# A nanobody against a Microbacteriaceae carrier domain

The nanobody covers an alanine-rich helix on its target, a carrier domain-containing protein from Microbacteriaceae. Charged residues lie toward one end of the helix, and a loop follows the other. A second helical segment and the tryptophan-bearing N-terminus border the site.

Target: MPWWPPSDGATDPTTGRRERPPTTGKEHMSPSEALERARALAAAVVPDDLTDVGGDEDLRDYGLDSVRVIGLLTAVRDAGGAIEYADVVGGTTLEILAAALASAHPAHQEGE

Starting nanobody: EVQLVESGGGLVQAGGSLRLSCVASGITFGDNVMAWYRQPPGNERDWVATINDDHTTYADSVKGRFTVSRDNAKNTLYLQMNSLEPEDTATYYCWDVVDNIWGQGTLVTVSS

Here is the predicted structure of the unmutated complex.
């Protein structure tokens, strides 16, 4: 069942919406959001533009070296993703990073 | 409550410059990976730039014209946009990638 259209909430003639993107980070991330988040984290580590990089491409082709891999895995963990070096031994791809981000607690609400 | 608020958008002639600001409240950016995205009218949201500590990366379409920076004392992220083109017309969003929080956007219109 599609939920309610966003414009169903009282429209403001100047801003165009009353409702924000739905939640303050307590829900699971959608696959497309996870992929964009993975892209942004990888872009923070490699020198190349990753805009056109496919999710299954090896990021070593875009400047990810063995040192930067460690930093990237740390960044994914800081963002709430569960990932280990063993997960990327065969290559580091945006899909692998995105899967780690999509299945994790996005912002730790409970503090444990 | 945590919020990111973009400002500094407006109407500018081609060739002009504009500086956008993104101020966080309820959280400190710290060393978080932050990004700028933009959404041209009727199109998908596109990556613009990413900052991780002092490391910055840019989409090829803006490289050399845009500069991202942050001021930790003001808890503020900046996007300096120079040599603006009509194709830069978009709503610009900042994103705290680590906490997965988006701002509401600020509209930039570049007229010929």

All structures and binding changes here are computed, not measured in the lab. Numbering is sequential along each chain, with no antibody scheme applied. Every replacement is in the nanobody, and each mutant is compared with the current lead, initially the starting design.

## CDR contacts along the helix

The first mutant changes Asn52 to Ile in CDR2, and predicted binding is far weaker. Asn52 rests against target Ala44 and hydrogen-bonds to its backbone, whereas the mutant has no reliable pose. Isoleucine's side chain cannot make that bond, which may explain the loss.

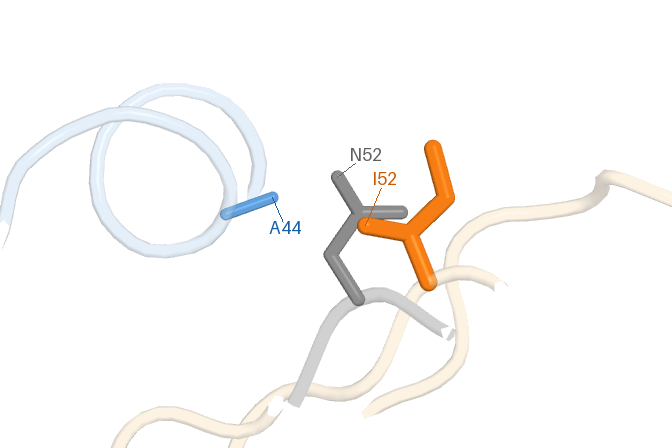
Asn52 to Ile beside target Ala44, with the old side chain gray, the new one orange and target residues blue. Dashes in these pictures mark polar contacts in a single prediction; the description keeps to bonds found in a majority of the models.

Replacing Asn100 with Gly in CDR3 is predicted to impair binding severely. Asn100 lies against target Arg37, and without it no convincing complex emerges. Glycine removes the side chain and may also loosen the loop.

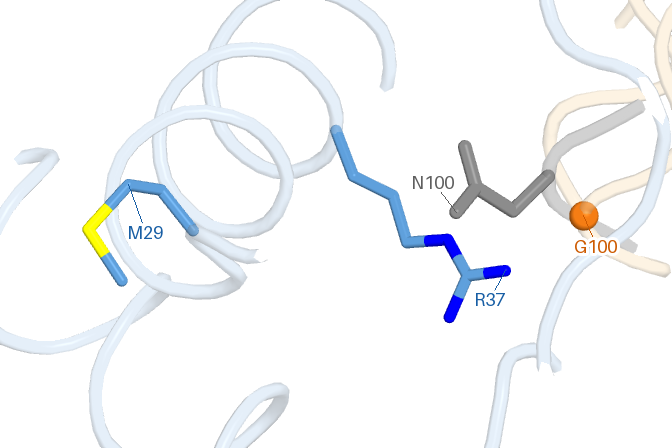
Asn100 to Gly near target Met29 and Arg37.

With Val33 to Ile in CDR1 and Val98 to Ile in CDR3, predicted affinity is higher. Ile33 keeps valine's contact with target Ala44 but gives up target Leu41. Ile98 retains the backbone hydrogen bond to target Arg37 and the contact with target Asp78. The pose shifts, bringing framework Trp102 against target Trp3. Slightly larger branched side chains may seat the nanobody better, though their contributions cannot be separated. This mutant becomes the current lead.

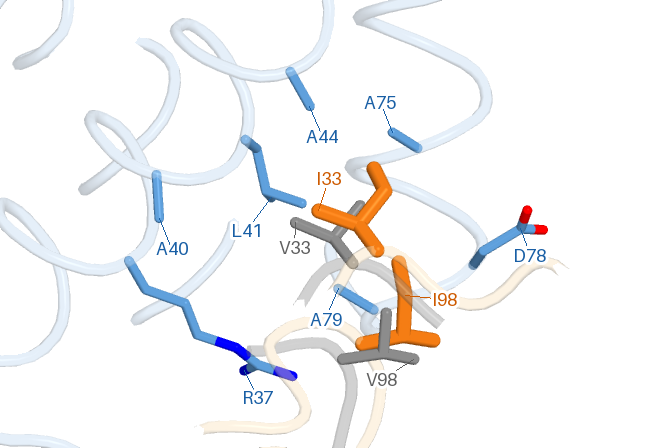
Val33 to Ile and Val98 to Ile among target Arg37, Leu41, Ala44 and Asp78.

## Around target Arg37 and Ala44

Combining Tyr58 to Arg in CDR2 with Ile98 to Leu and Asn100 to Gly makes predicted binding much weaker. Tyr58 only grazes target Asp49, while the other two positions meet target Arg37. The mutant cannot be placed reliably. Gly100 has this effect alone in the starting design, so little is learned about its companions.

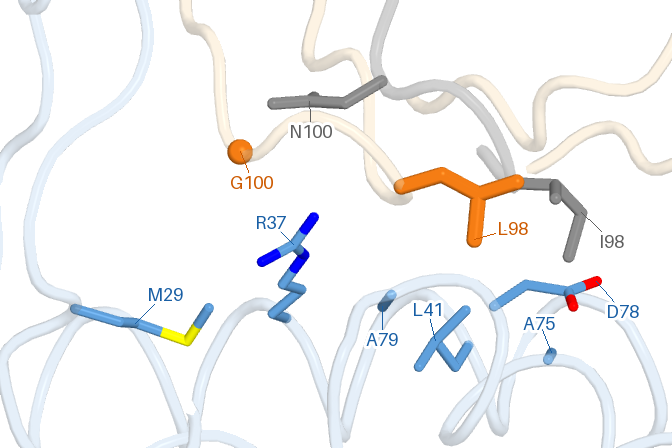
Ile98 to Leu and Asn100 to Gly near target Arg37 and Asp78.

Thr50 to Val in CDR2, together with Asn52 to Ile, lowers predicted affinity sharply. Both original residues sit on target Ala44, and no dependable pose remains. Valine keeps threonine's shape without its hydroxyl, but Ile52 could account for the whole result.

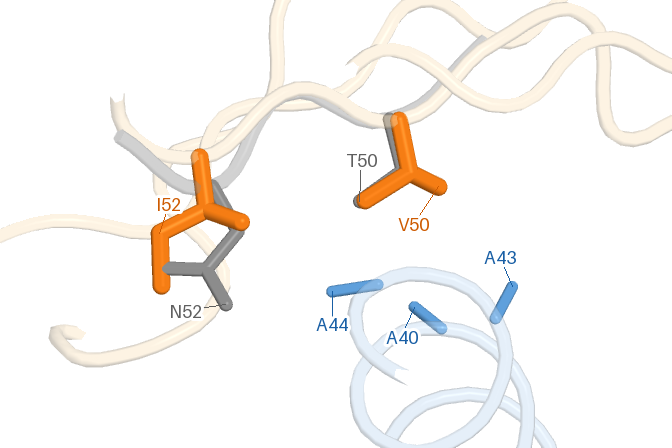
Thr50 to Val and Asn52 to Ile beside target Ala40, Ala43 and Ala44.

Asn52 to Ile alone, now in the current lead, is again predicted to impair binding greatly. The model finds no settled arrangement, so the isoleucines at 33 and 98 do not appear to compensate for losing the asparagine and its bond to target Ala44.

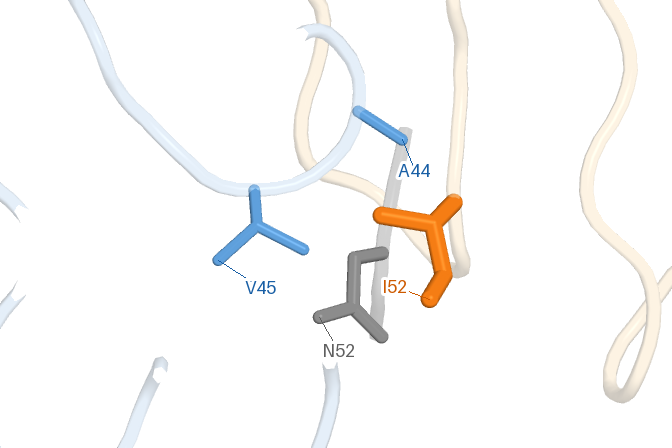
Asn52 to Ile beside target Ala44 and Val45.

## The helix face and the adjoining loop

Changing Val97 to Ile in CDR3 leaves predicted binding about the same. Both residues contact target Ala40 and Leu41 and make a backbone hydrogen bond to target Arg37. The pose moves, and CDR2's His55 settles against target Val45. The extra carbon seems to be accommodated without benefit, and the current lead keeps Val97.

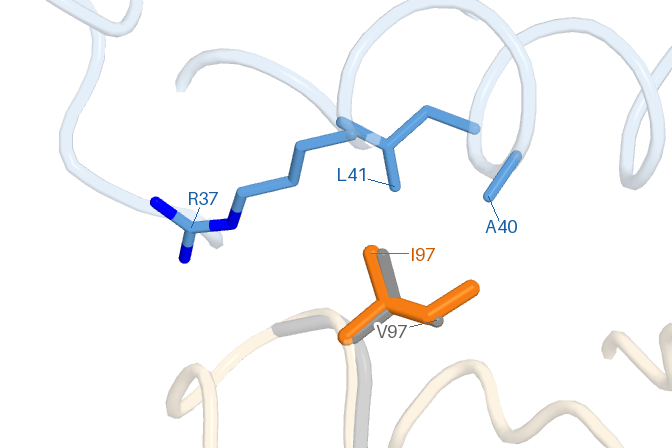
Val97 to Ile by target Arg37, Ala40 and Leu41, with the old binder superimposed on the new pose.

Predicted affinity is lower for Thr57 to Val with Tyr58 to Trp, both in CDR2. Thr57 hydrogen-bonds to the backbone of target Ala43 and Val46, whereas valine merely brushes this region. Trp58, like tyrosine, hardly reaches target Asp49, and the nanobody's Trp102 loses target Trp3. The missing hydroxyl at 57 is a plausible cause, though it is not tested alone.

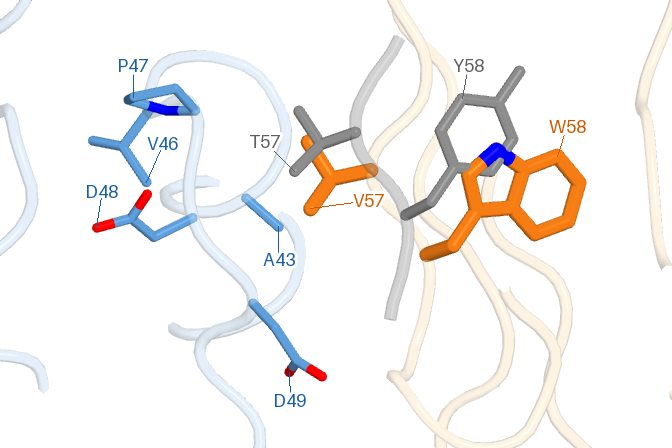
Thr57 to Val and Tyr58 to Trp near target Ala43, Val46 and Asp49.

Trp95 to Met in CDR3 gives far weaker predicted binding. The indole ring spans target Glu36, Arg37 and Ala40, but methionine holds only Arg37. The pose shifts, and Trp102 again parts from target Trp3. A narrow, flexible chain probably cannot cover this patch as a broad ring does.

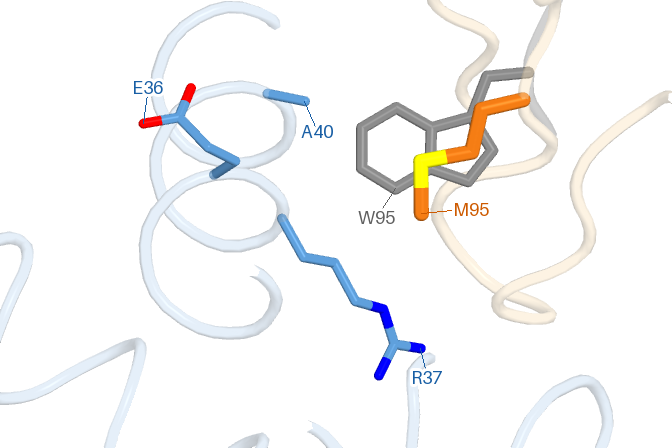
Trp95 to Met against target Glu36, Arg37 and Ala40.

The mutant carrying Thr50 to Leu, Tyr58 to Gln and Ile98 to Val is predicted to impair binding heavily. The original residues meet target Ala44, Asp49 (faintly), and Arg37 and Asp78, respectively, while the mutant has no trustworthy pose. Val98 is compatible with a complex in the starting design, so suspicion falls more on the other two. Leucine might crowd the helix.

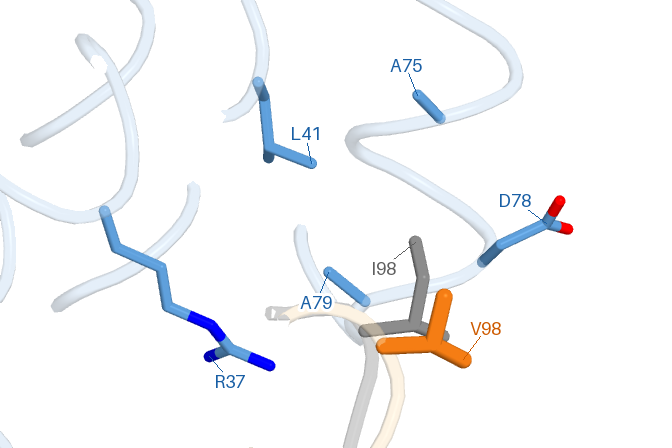
Ile98 to Val near target Arg37 and Asp78, with the mutant superimposed on the earlier pose.

## The two ends of the helix

His55 to Tyr in CDR2 is predicted to improve binding. Histidine only skims target Ala44, but tyrosine lies across target Ala44, Val45 and Val46 and hydrogen-bonds to the backbone of Val46. Its longer reach appears to suit the helix end, offering a ring for the nonpolar side chains and a hydroxyl for the backbone. The current lead now includes Tyr55.

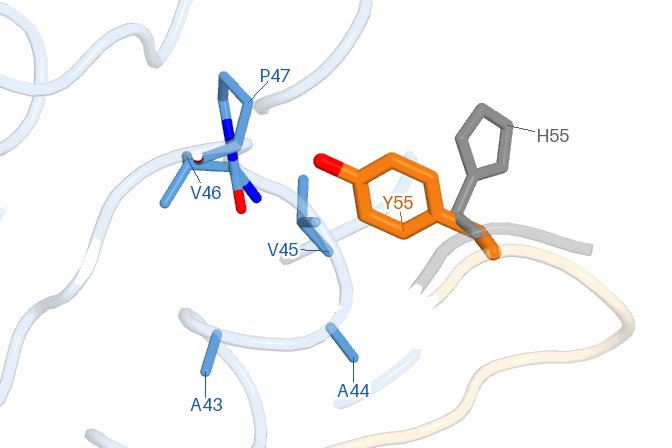
His55 to Tyr beside target Ala44, Val45 and Val46.

When Ala59 to His in CDR2 accompanies Asn100 to His and Ile101 to Leu in CDR3, predicted affinity is much lower. His59 adds a glancing contact with target Thr51 to alanine's faint one with target Asp49. His100 still meets target Arg37, and neither residue at 101 touches the target steadily. Framework Trp47 loses target Ala43, but these small differences do not explain so large a drop.

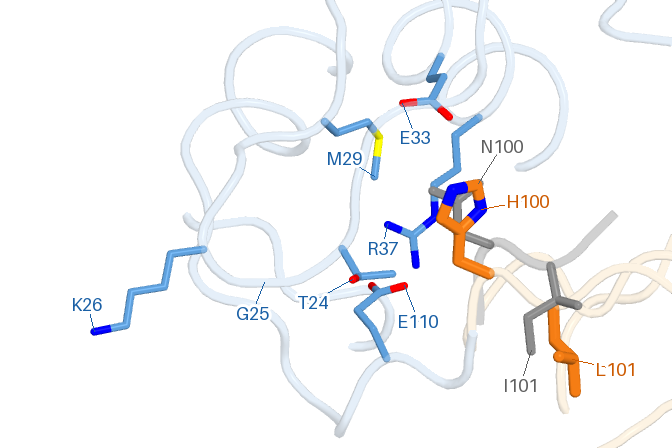
Asn100 to His and Ile101 to Leu near target Met29, Glu33 and Arg37.

Tyr55 to Phe with Asn100 to Val weakens predicted binding drastically, leaving no credible pose. Phenylalanine lacks the hydroxyl that bonds to target Val46, and valine replaces a polar amide beside target Arg37. Either could matter, although every mutant that alters Asn100 fares much worse.

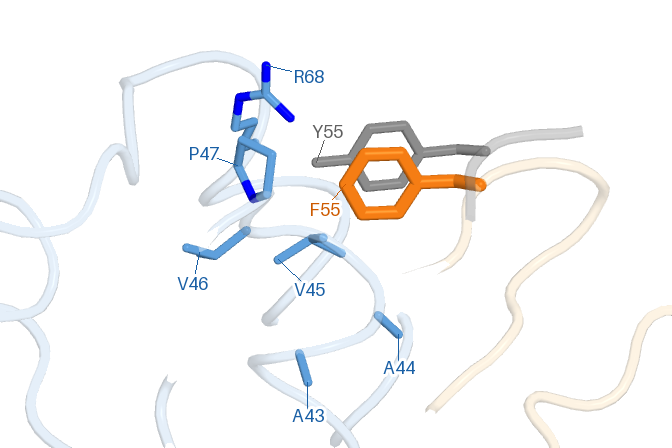
Tyr55 to Phe near target Ala44, Val45 and Val46.

For Trp95 to Phe with Ile101 to His, predicted binding is weaker. The smaller ring keeps target Arg37 and Ala40 but loses Glu36, and position 101 still makes no steady contact. In the shifted pose, framework Tyr37 contacts target Glu36 and Ala40 and bonds to the Glu36 backbone, while framework Arg45 and Trp102 both leave target Trp3. The loss is milder than with methionine, consistent with a preference for a broad ring, though the backgrounds differ and His101 may contribute.

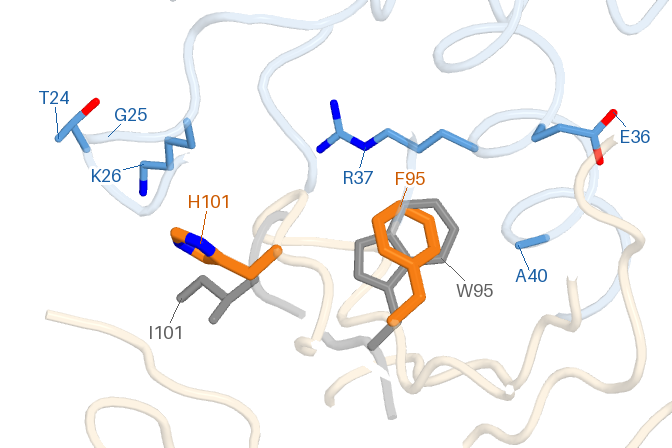
Trp95 to Phe and Ile101 to His, with target Glu36, Arg37 and Ala40.

## The CDR margins

Asp31 to Asn in CDR1, Asp53 to Gly in CDR2 and Asp99 to Val in CDR3 together raise predicted affinity. Positions 31 and 53 have no steady target contact before or after, and position 99 only grazes target Arg37 either way. The nanobody's Thr50 loses a contact with target Ala43, so contacts do not explain the gain. Removing three negative charges may reduce repulsion from this acidic target, but no single replacement can be credited. All three enter the current lead.

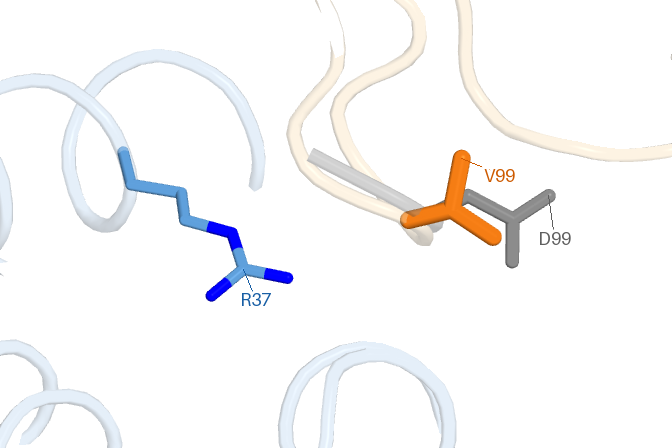
Asp99 to Val beside target Arg37.

Thr28 to Ile in CDR1, with Asn52 to Arg and Thr56 to Ile in CDR2, is predicted to impair binding strongly. Arg52 preserves both the contact with target Ala44 and the bond to its backbone. Positions 28 and 56 make no steady contact before or after, and Thr50 regains target Ala43. The contacts leave this loss unexplained: arginine's bulk or charge may be at fault, or the isoleucines may disturb the loops.

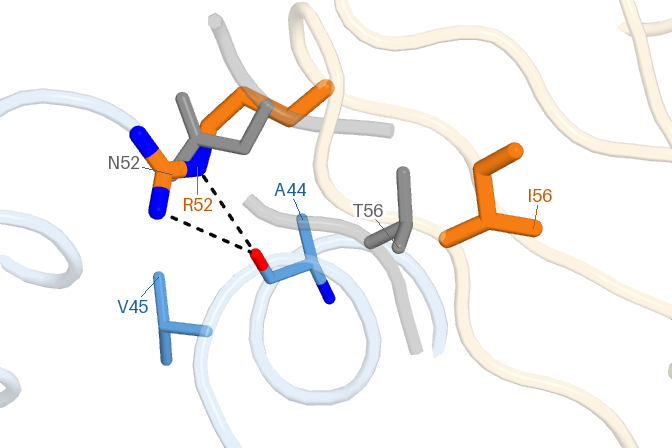
Asn52 to Arg and Thr56 to Ile near target Ala44 and Val45.

## The whole interface

The best design carries Asp31 to Asn, Val33 to Ile, Asp53 to Gly, His55 to Tyr, Val98 to Ile and Asp99 to Val. Its modelled interface is confident, and its predicted binding is far stronger than that of the starting design.

Final nanobody: EVQLVESGGGLVQAGGSLRLSCVASGITFGNNIMAWYRQPPGNERDWVATINGDYTTYADSVKGRFTVSRDNAKNTLYLQMNSLEPEDTATYYCWDVIVNIWGQGTLVTVSS

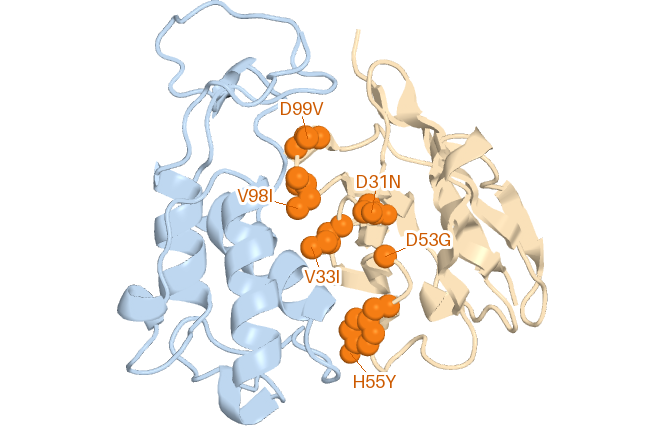
The final complex, with the target pale blue, the nanobody pale orange and side chains that differ from the start as orange spheres.

Over target Glu36, Arg37 and Ala40, the predictions favor a broad aromatic side chain, Trp95. Beside it, branched nonpolar residues at 97 and 98 cover target Ala40, Leu41, Asp78 and Ala79 while their backbones bond to target Arg37, which Asn100 also touches.

At the helix end, they favor Ile33 and Thr50 against target Ala44, with compact polar residues, Asn52 and Thr57, bonding to the backbone of target Ala44 and Ala43. Tyr55 covers target Ala44 and Val45, although its bond to Val46 does not persist in the final model. Around this core, the nanobody's Trp47 and Asp60 meet target Asp49, Tyr37 bonds to target Glu36, and Glu44, Arg45 and Trp102 contact the target's N-terminus.

The predictions argue most directly against Ile52, Gly100 and Met95. Evidence from combined replacements more tentatively favors keeping the hydroxyls at 50, 55 and 57 and carrying fewer acidic residues at the CDR margins.